How does a small helical protein hold on to a surface where greasy side chains, charges and exposed backbone sit side by side? Covering the greasy parts releases water, but every polar group buried along with them needs a new partner. That is the problem posed by our target, a Bacteroidota protein containing an alpha-D-phosphohexomutase alpha/beta/alpha domain.

Here is the target: MALIKSISGIRGTIGGKVDDNLTPLDVVKFTSAFGTWLQNNKNKKDLTLVIGRDARISGQMVSSLVTATLQGLGINVIDLGLSTTPTVEVMVPELNADGGIILTASHNPKQWNALKLLNDKGEFINGQAGAEVLAIAESEDFNYAKVDNLGKYETRNDGFDIHIKRFGLANGRCGCYQSQKIQKWG

And here is the 70-residue minibinder we start from: DLAREFIEWLKEVIAFLRENAKPLSRDEQDRLLKGLEEAAAFYRGVDPNIEAQIRRLVSMVRDIIRRARQ

Predicted structure:
Amino acid sequence: MALIKSISGIRGTIGGKVDDNLTPLDVVKFTSAFGTWLQNNKNKKDLTLVIGRDARISGQMVSSLVTATLQGLGINVIDLGLSTTPTVEVMVPELNADGGIILTASHNPKQWNALKLLNDKGEFINGQAGAEVLAIAESEDFNYAKVDNLGKYETRNDGFDIHIKRFGLANGRCGCYQSQKIQKWG
Amino acid sequence: DLAREFIEWLKEVIAFLRENAKPLSRDEQDRLLKGLEEAAAFYRGVDPNIEAQIRRLVSMVRDIIRRARQ
């Protein structure tokens, strides 16, 4: 079995059969389920998600399907392109986004990819939220937007720039060589 | 703490660049390296072990970027 559904996302091998692998249909289905979950839980009209990916071979294809599906749900997309997982996590709350999706299978071989799901704090969703997403994926109870309400799409290339400031500017040091206290950002 | 978080992120950046430095534009590479060097300066003189580790990791980033530009 090369489609693995976990509490905070889905990972699988590219190609093969629907429900056995991470096919284009599986990408669309699980993206739709997460977007629908956000619509049900955020109770607001203009949702925005942050997307980032690594450079594995399937990354462009999976990212294209994810971003197009979110737009089809009426969810706005901020696409960071190539990024690190921690940078996507930081950018979600930094941009006041409603969540995010990280498209990486970490150290898995090249045939793997994943959709890793982030809440509005830039944290991986918990087990209860994950179970709700999977239930929506099973029911396929999705409501796609009419043409005038499709989600918007924009790119940003300043994710690393913003992330870096967390380590220099956010610690509150007076410019001396001693670190007194480091504030943690939630 | 932020110093440990920065060190762990630097390791992620190094792994990322080993596979992804060529697709990044020269401007993106320059901004990343400059920003990391500036952030690293904030940890000078606080803990010699932390400072040395950050300096080594930033040097690795610099070397990866230089090689990618050949």

Every structure and outcome here is a computed view of the interface, with nothing measured in a lab.

One target helix presents Phe160, Ile164 and Phe167, with loops and the start of another helix nearby. The binder's first helix brings Phe6, Trp9 and Phe16 to this site, and its second brings Leu32 and Leu36. Each step edits the best design so far, which we call the baseline.

We begin with L2M and E28A. Carrying these edits, the binder is predicted to bind worse than the baseline. In the first helix, Met2 settles against the target's Phe167, which leucine only grazed. In the second, Ala28 gives up glutamate's faint contact with the target's Asn157. The salt bridge from binder Glu5 to target Arg166 also goes, and we cannot say which edit costs more.

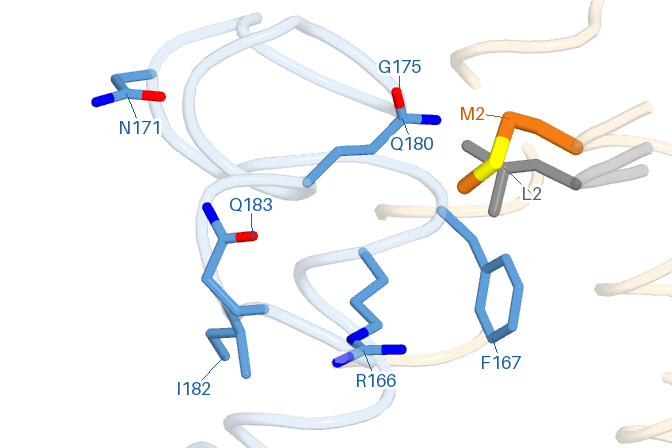
L2M near the target's Arg166 and Phe167, with the old side chain gray, the new one orange and target residues blue. In every panel, a dashed line is a polar contact in that particular model; the text follows the consensus of the predictions, so the two can differ.

Next come F6L and W9F, and the predicted binding outlook is negative. Leu6 still meets the target's Phe167, and Phe9 keeps tryptophan's nonpolar contacts. But phenylalanine has no ring NH, and the hydrogen bonds to the target's Thr84, Thr87 and His163 disappear. That is a plausible cost, though the edits come together and the Glu5 salt bridge is lost again.

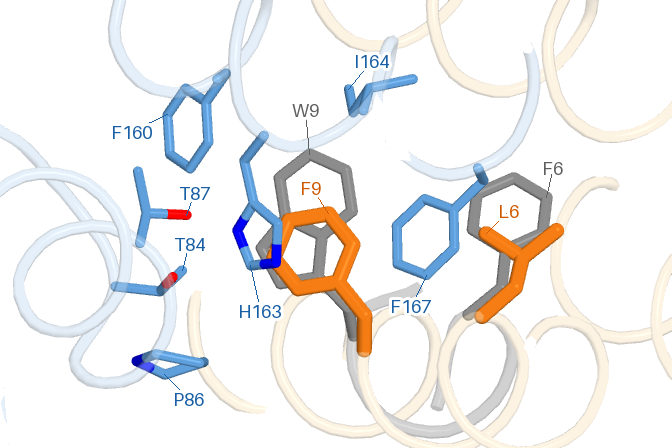
W9F and F6L with the target's Thr84, Thr87, His163 and Phe167.

For the binder carrying A39R and F42E, both in the second helix, the modelled association is favored over the baseline. Ala39 hardly reached the target's Ile164. Arginine lies along Ile164, Phe167 and Gly168 and hydrogen-bonds to the Ile164 backbone. Glu42 trades phenylalanine's contacts with the target's Gly168 and Arg173 for a hydrogen bond to the Leu169 backbone. Pairing up exposed backbone may outweigh the loss of the Glu5 salt bridge. Both edits enter the baseline.

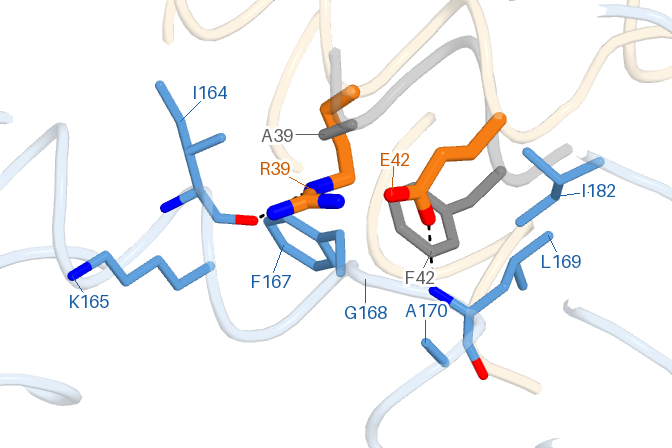
F42E and A39R with the target's Ile164, Phe167, Gly168 and Leu169.

As a variant of that baseline, L2E with W9Q is predicted to be a much weaker binder. Leu2 rested on the target's Phe167, and Trp9 spanned Pro86, Phe160, His163, Ile164 and Phe167. The variant cannot be placed reliably, so we can only infer that polar replacements leave this patch poorly covered.

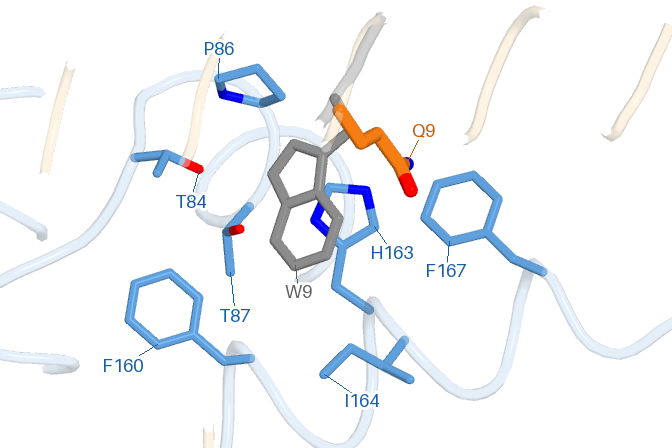
W9Q, overlaid on the earlier pose, with the target's Pro86, Phe160, His163 and Phe167.

With P23A, at the end of the first helix, the binder is expected to bind better than the baseline. Proline sat against the target's Ala55, whereas alanine only brushes Ala55 and Leu82. These contacts don't explain the gain, so perhaps releasing proline's backbone constraint helps. We carry the edit forward.

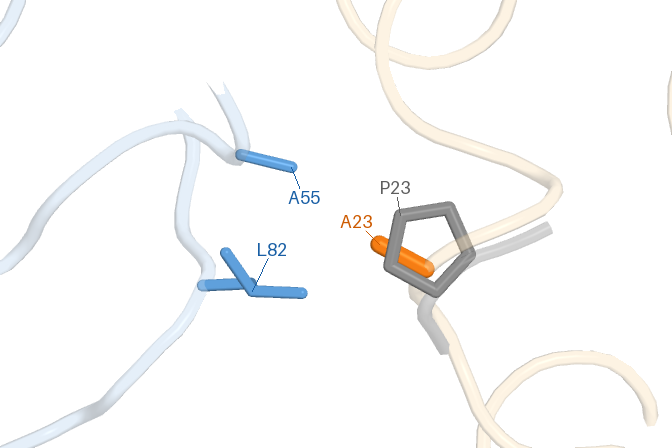
P23A beside the target's Ala55 and Leu82.

Now take L24Y and R39D, for which the computed outlook is strongly negative. Leu24, in the binder's loop, lay against the target's Leu82, and Arg39 bonded to the Ile164 backbone. No dependable pose emerges. Aspartate is short and cannot donate that bond, and tyrosine may be too bulky, but either could be responsible.

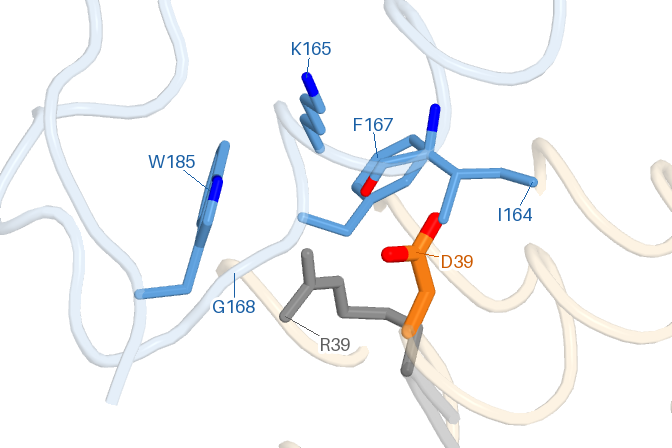
R39D, overlaid on the earlier pose, with the target's Ile164, Phe167 and Gly168.

With F16K and L36Q, predicted association is strongly disfavored relative to the baseline. Phe16 covered the target's Leu82, Ser83, Thr84 and Phe160, while Leu36 met Ile164. The variant's placement is uncertain. Presumably a charge and an amide are poor substitutes where water has to be shut out.

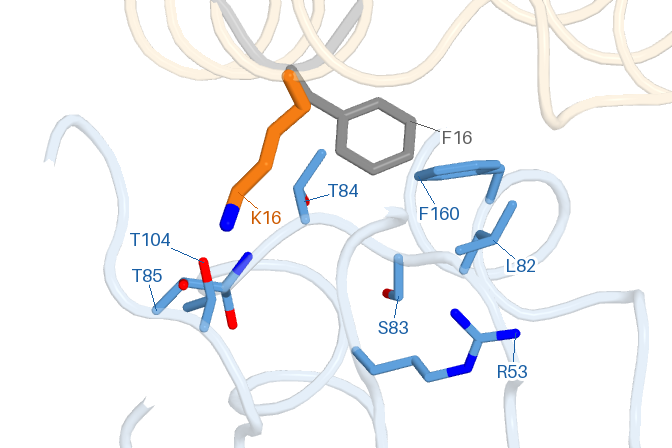
F16K, overlaid on the earlier pose, with the target's Leu82, Ser83, Thr84 and Phe160.

E12L with E19M, both in the first helix, gives a weaker binder in the prediction. Leu12 touches the target's Pro86 just as glutamate did. Met19 exchanges glancing contacts with the target's Ser106 and His107 for contact with Asp54. Nonpolar surface beside an aspartate may bring little, though the contacts offer no clear cause.

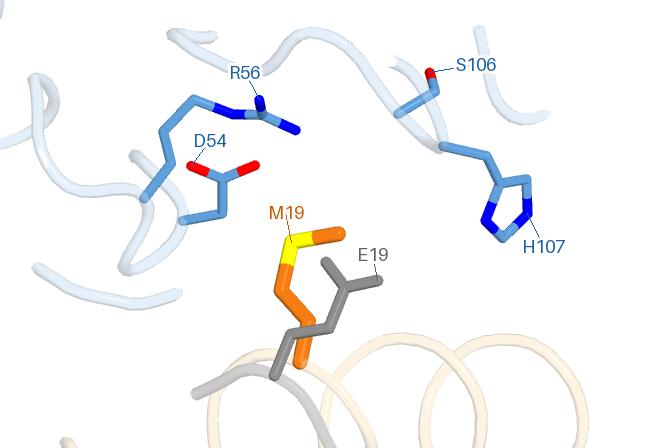
E19M near the target's Asp54, Ser106 and His107.

Carrying F16H and E19Y, the binder is predicted to bind far worse than the baseline. His16 keeps phenylalanine's neighbours and even adds a hydrogen bond to the target's Ser83 backbone. Tyr19 remains at the fringe, and binder Asn20 loses touch with target Asp54. One reading is that the new bond cannot repay burying a more polar ring.

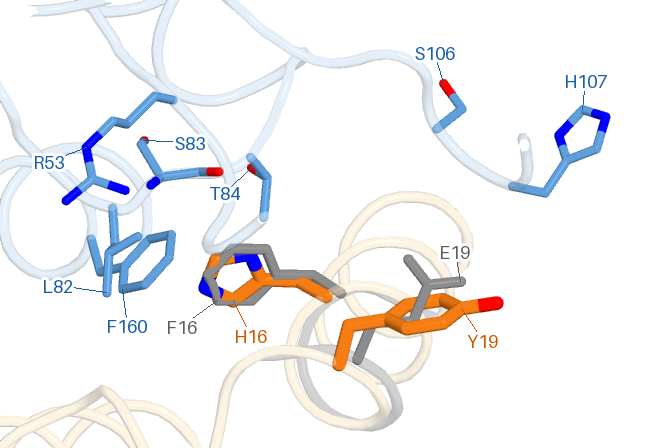
F16H and E19Y with the target's Leu82, Ser83, His107 and Phe160.

For L32Y and R39Y, the predicted outlook is strongly negative. Tyr32 stays on the target's Phe160. Tyr39 touches Ile164, Lys165 and Gly168 but lacks arginine's backbone bond. Meanwhile, binder Trp9 loses its bond to Thr84 and binder Phe16 leaves Phe160, suggesting that the added bulk disturbs the fit across the site.

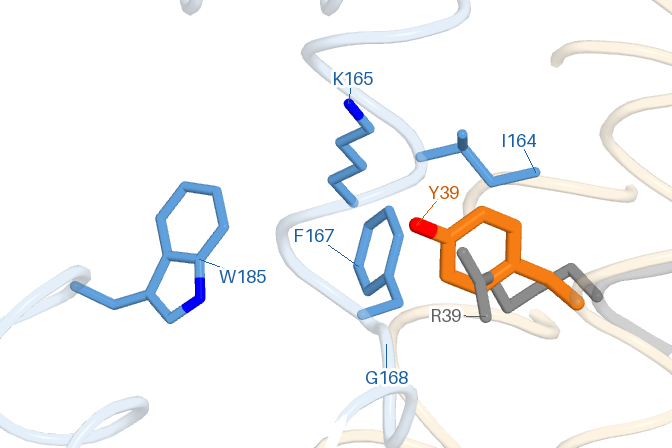
R39Y with the target's Ile164, Lys165 and Gly168.

The following step is L32R alone, and its modelled association is disfavored relative to the baseline. Arg32 keeps leucine's contact with the target's Phe160 and gains a hydrogen bond to the Leu82 backbone. However, binder Val13 and Leu36 now meet Phe160 while Phe16 loses it. The bond apparently fails to compensate for rearranged packing and a charge in greasy surroundings.

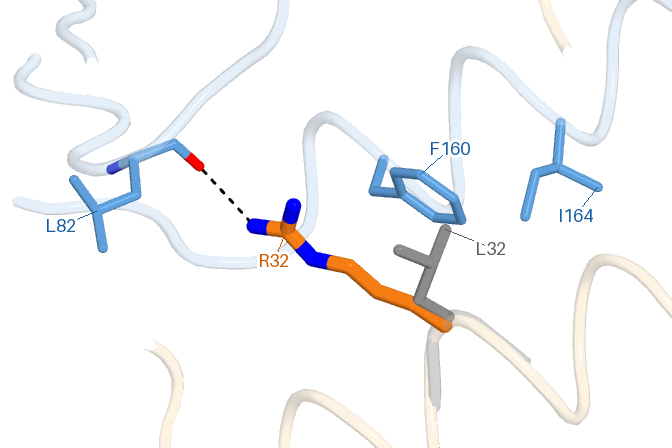
L32R with the target's Leu82, Phe160 and Ile164.

As a variant of the baseline, F16A with L36F is expected to be a much weaker binder. Ala16 gives up all the ring's contacts and only skims the target's Ala55, while Phe36 meets Ile164 as leucine did. Binder Asn20 also loses its hold on Asp54 and Ala55. Extra bulk in the second helix seems unable to replace a ring in the first.

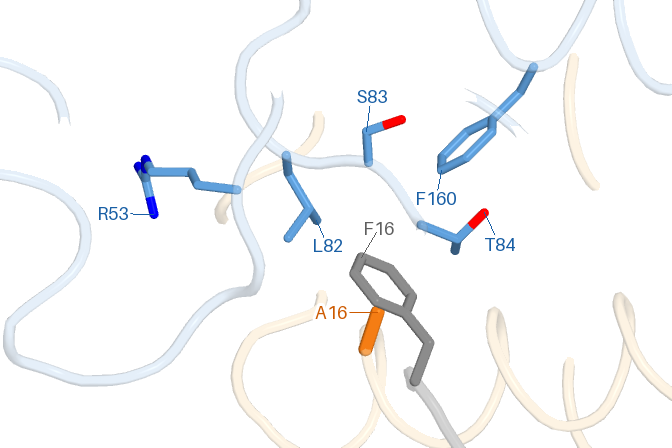
F16A with the target's Leu82, Ser83, Thr84 and Phe160.

With L2K and R39A, the binder is predicted to bind worse than the baseline. Lys2 swaps leucine's contact with the target's Phe167 for a hydrogen bond to the Gly168 backbone. Ala39 loses arginine's bond and scarcely reaches Ile164. Both positions surrender nonpolar contact, which may explain the decline.

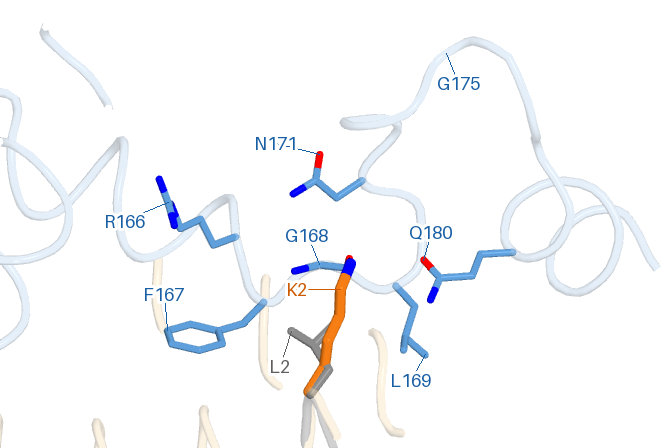
L2K near the target's Phe167 and Gly168.

For R39Q alone, the computed outlook is negative. Glutamine still lies against the target's Ile164 and Phe167, but its hydrogen bond goes to the backbone of Gly168 instead of Ile164. Binder Leu2 slips off Phe167, and binder Arg31 loses its bond to the Asn157 backbone. The shorter, neutral side chain appears to be only a partial substitute.

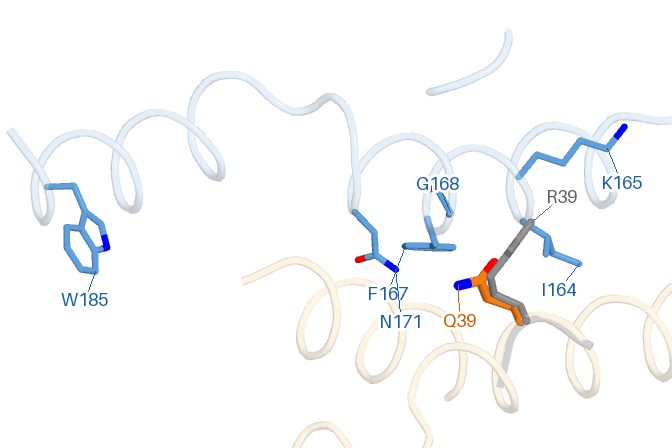
R39Q with the target's Ile164, Phe167 and Gly168.

For the binder carrying N20L, late in the first helix, predicted association is strongly disfavored. Asn20 nestled against the target's Asp54 and Ala55 and hydrogen-bonded to the Ala55 backbone. The variant has no trustworthy pose. Leucine is similar in size but cannot make that bond, so the amide probably helps position this end of the binder.

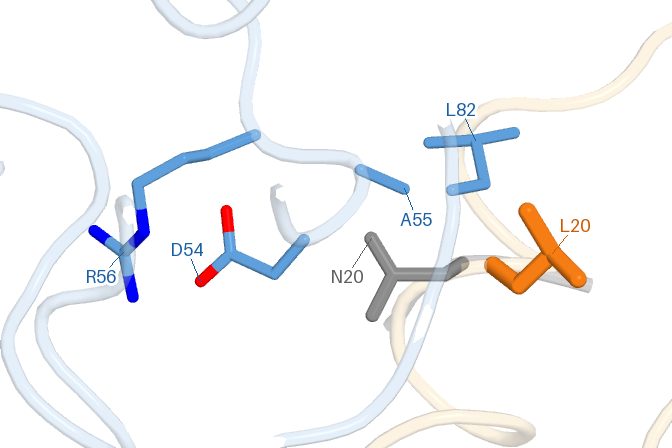
N20L near the target's Asp54 and Ala55.

R39S makes a much weaker binder than the baseline in the prediction. Serine only grazes the target's Ile164, losing both arginine's backbone bond and its reach to Phe167 and Gly168. Polarity without length seems insufficient here.

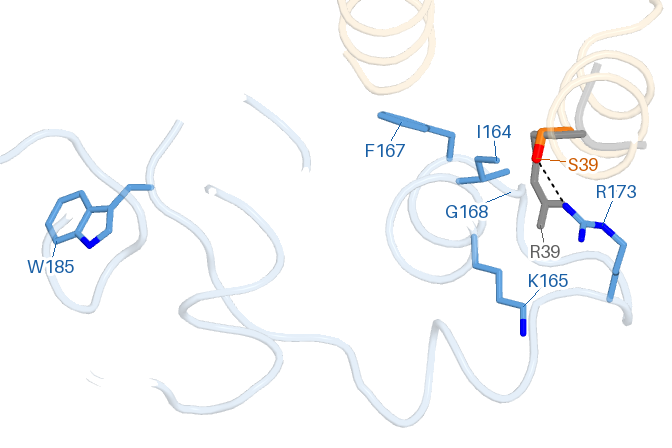
R39S with the target's Ile164, Phe167 and Gly168.

Carrying L32A and R39K, the binder is expected to bind far worse than the baseline. Ala32 still touches the target's Phe160, with less side chain to offer. Lys39 retains the charge and the contacts with Ile164 and Phe167, but not the backbone bond. Binder Trp9 loses its bond to Thr84, and Phe16 leaves Phe160. Charge alone may not suffice, although the smaller residue at 32 could equally be responsible.

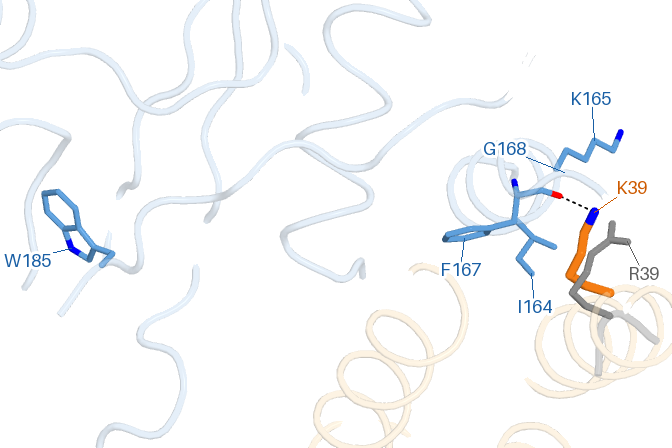
R39K with the target's Ile164, Phe167 and Gly168.

For I14V and E28I, the predicted outlook is positive. Neither isoleucine nor valine at binder position 14 makes lasting contact with the target. Glu28 made none in this baseline either, but Ile28 sits against the target's Asn157 and Phe160. Extending the nonpolar cover is the likelier explanation, though no variant separates the edits. We keep both.

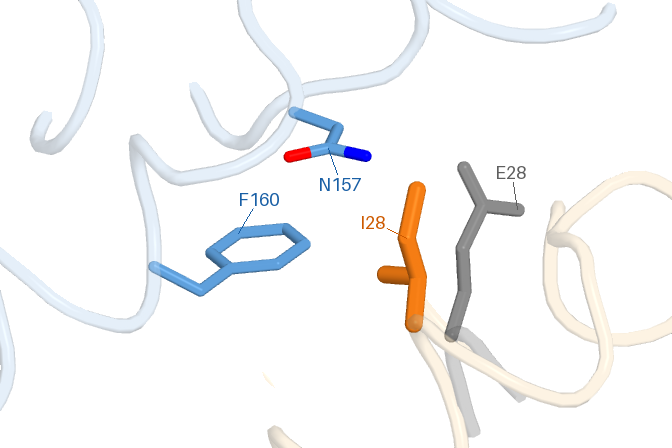
E28I with the target's Asn157 and Phe160.

That gives the best design overall, carrying I14V, P23A, E28I, A39R and F42E. It has a confidently modelled interface and is predicted to bind far better than the starting design.

Its sequence is: DLAREFIEWLKEVVAFLRENAKALSRDIQDRLLKGLEERAAEYRGVDPNIEAQIRRLVSMVRDIIRRARQ

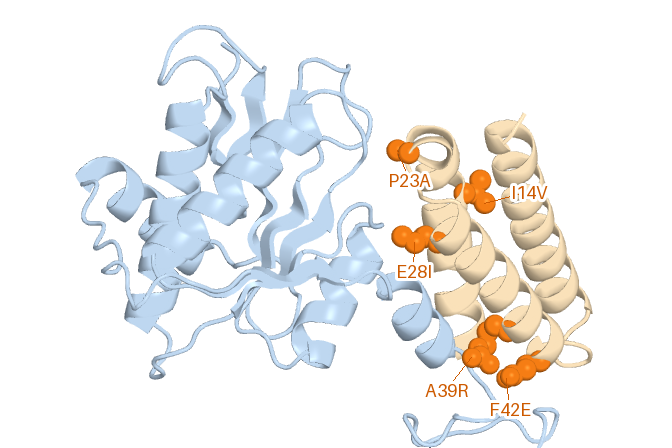
The final complex, with the target pale blue, the binder pale orange and side chains that differ from the start as orange spheres.

So what does this target want? The predictions favor nonpolar cover along its Phe160, Ile164 and Phe167, supplied by binder Leu2, Phe6, Phe16, Ile28, Leu32 and Leu36, with Leu24 on the target's Leu82. At the centre they favor Trp9, a broad ring that can also hydrogen-bond. Around that core they favor polar groups that reach target backbone: Asn20 to Ala55, Arg39 to Ile164 and Glu42 to Leu169. Binder Arg31 adds a salt bridge to target Asp161, and position 23 does better with alanine than proline.

The predictions argue against making Asn20 nonpolar, shortening Arg39 or putting a charge at binder position 32. Designs that replace Trp9 or Phe16 also fare poorly, although those edits always come with another. An added hydrogen bond is no guarantee of better predicted binding here, particularly when it comes at the expense of nonpolar packing.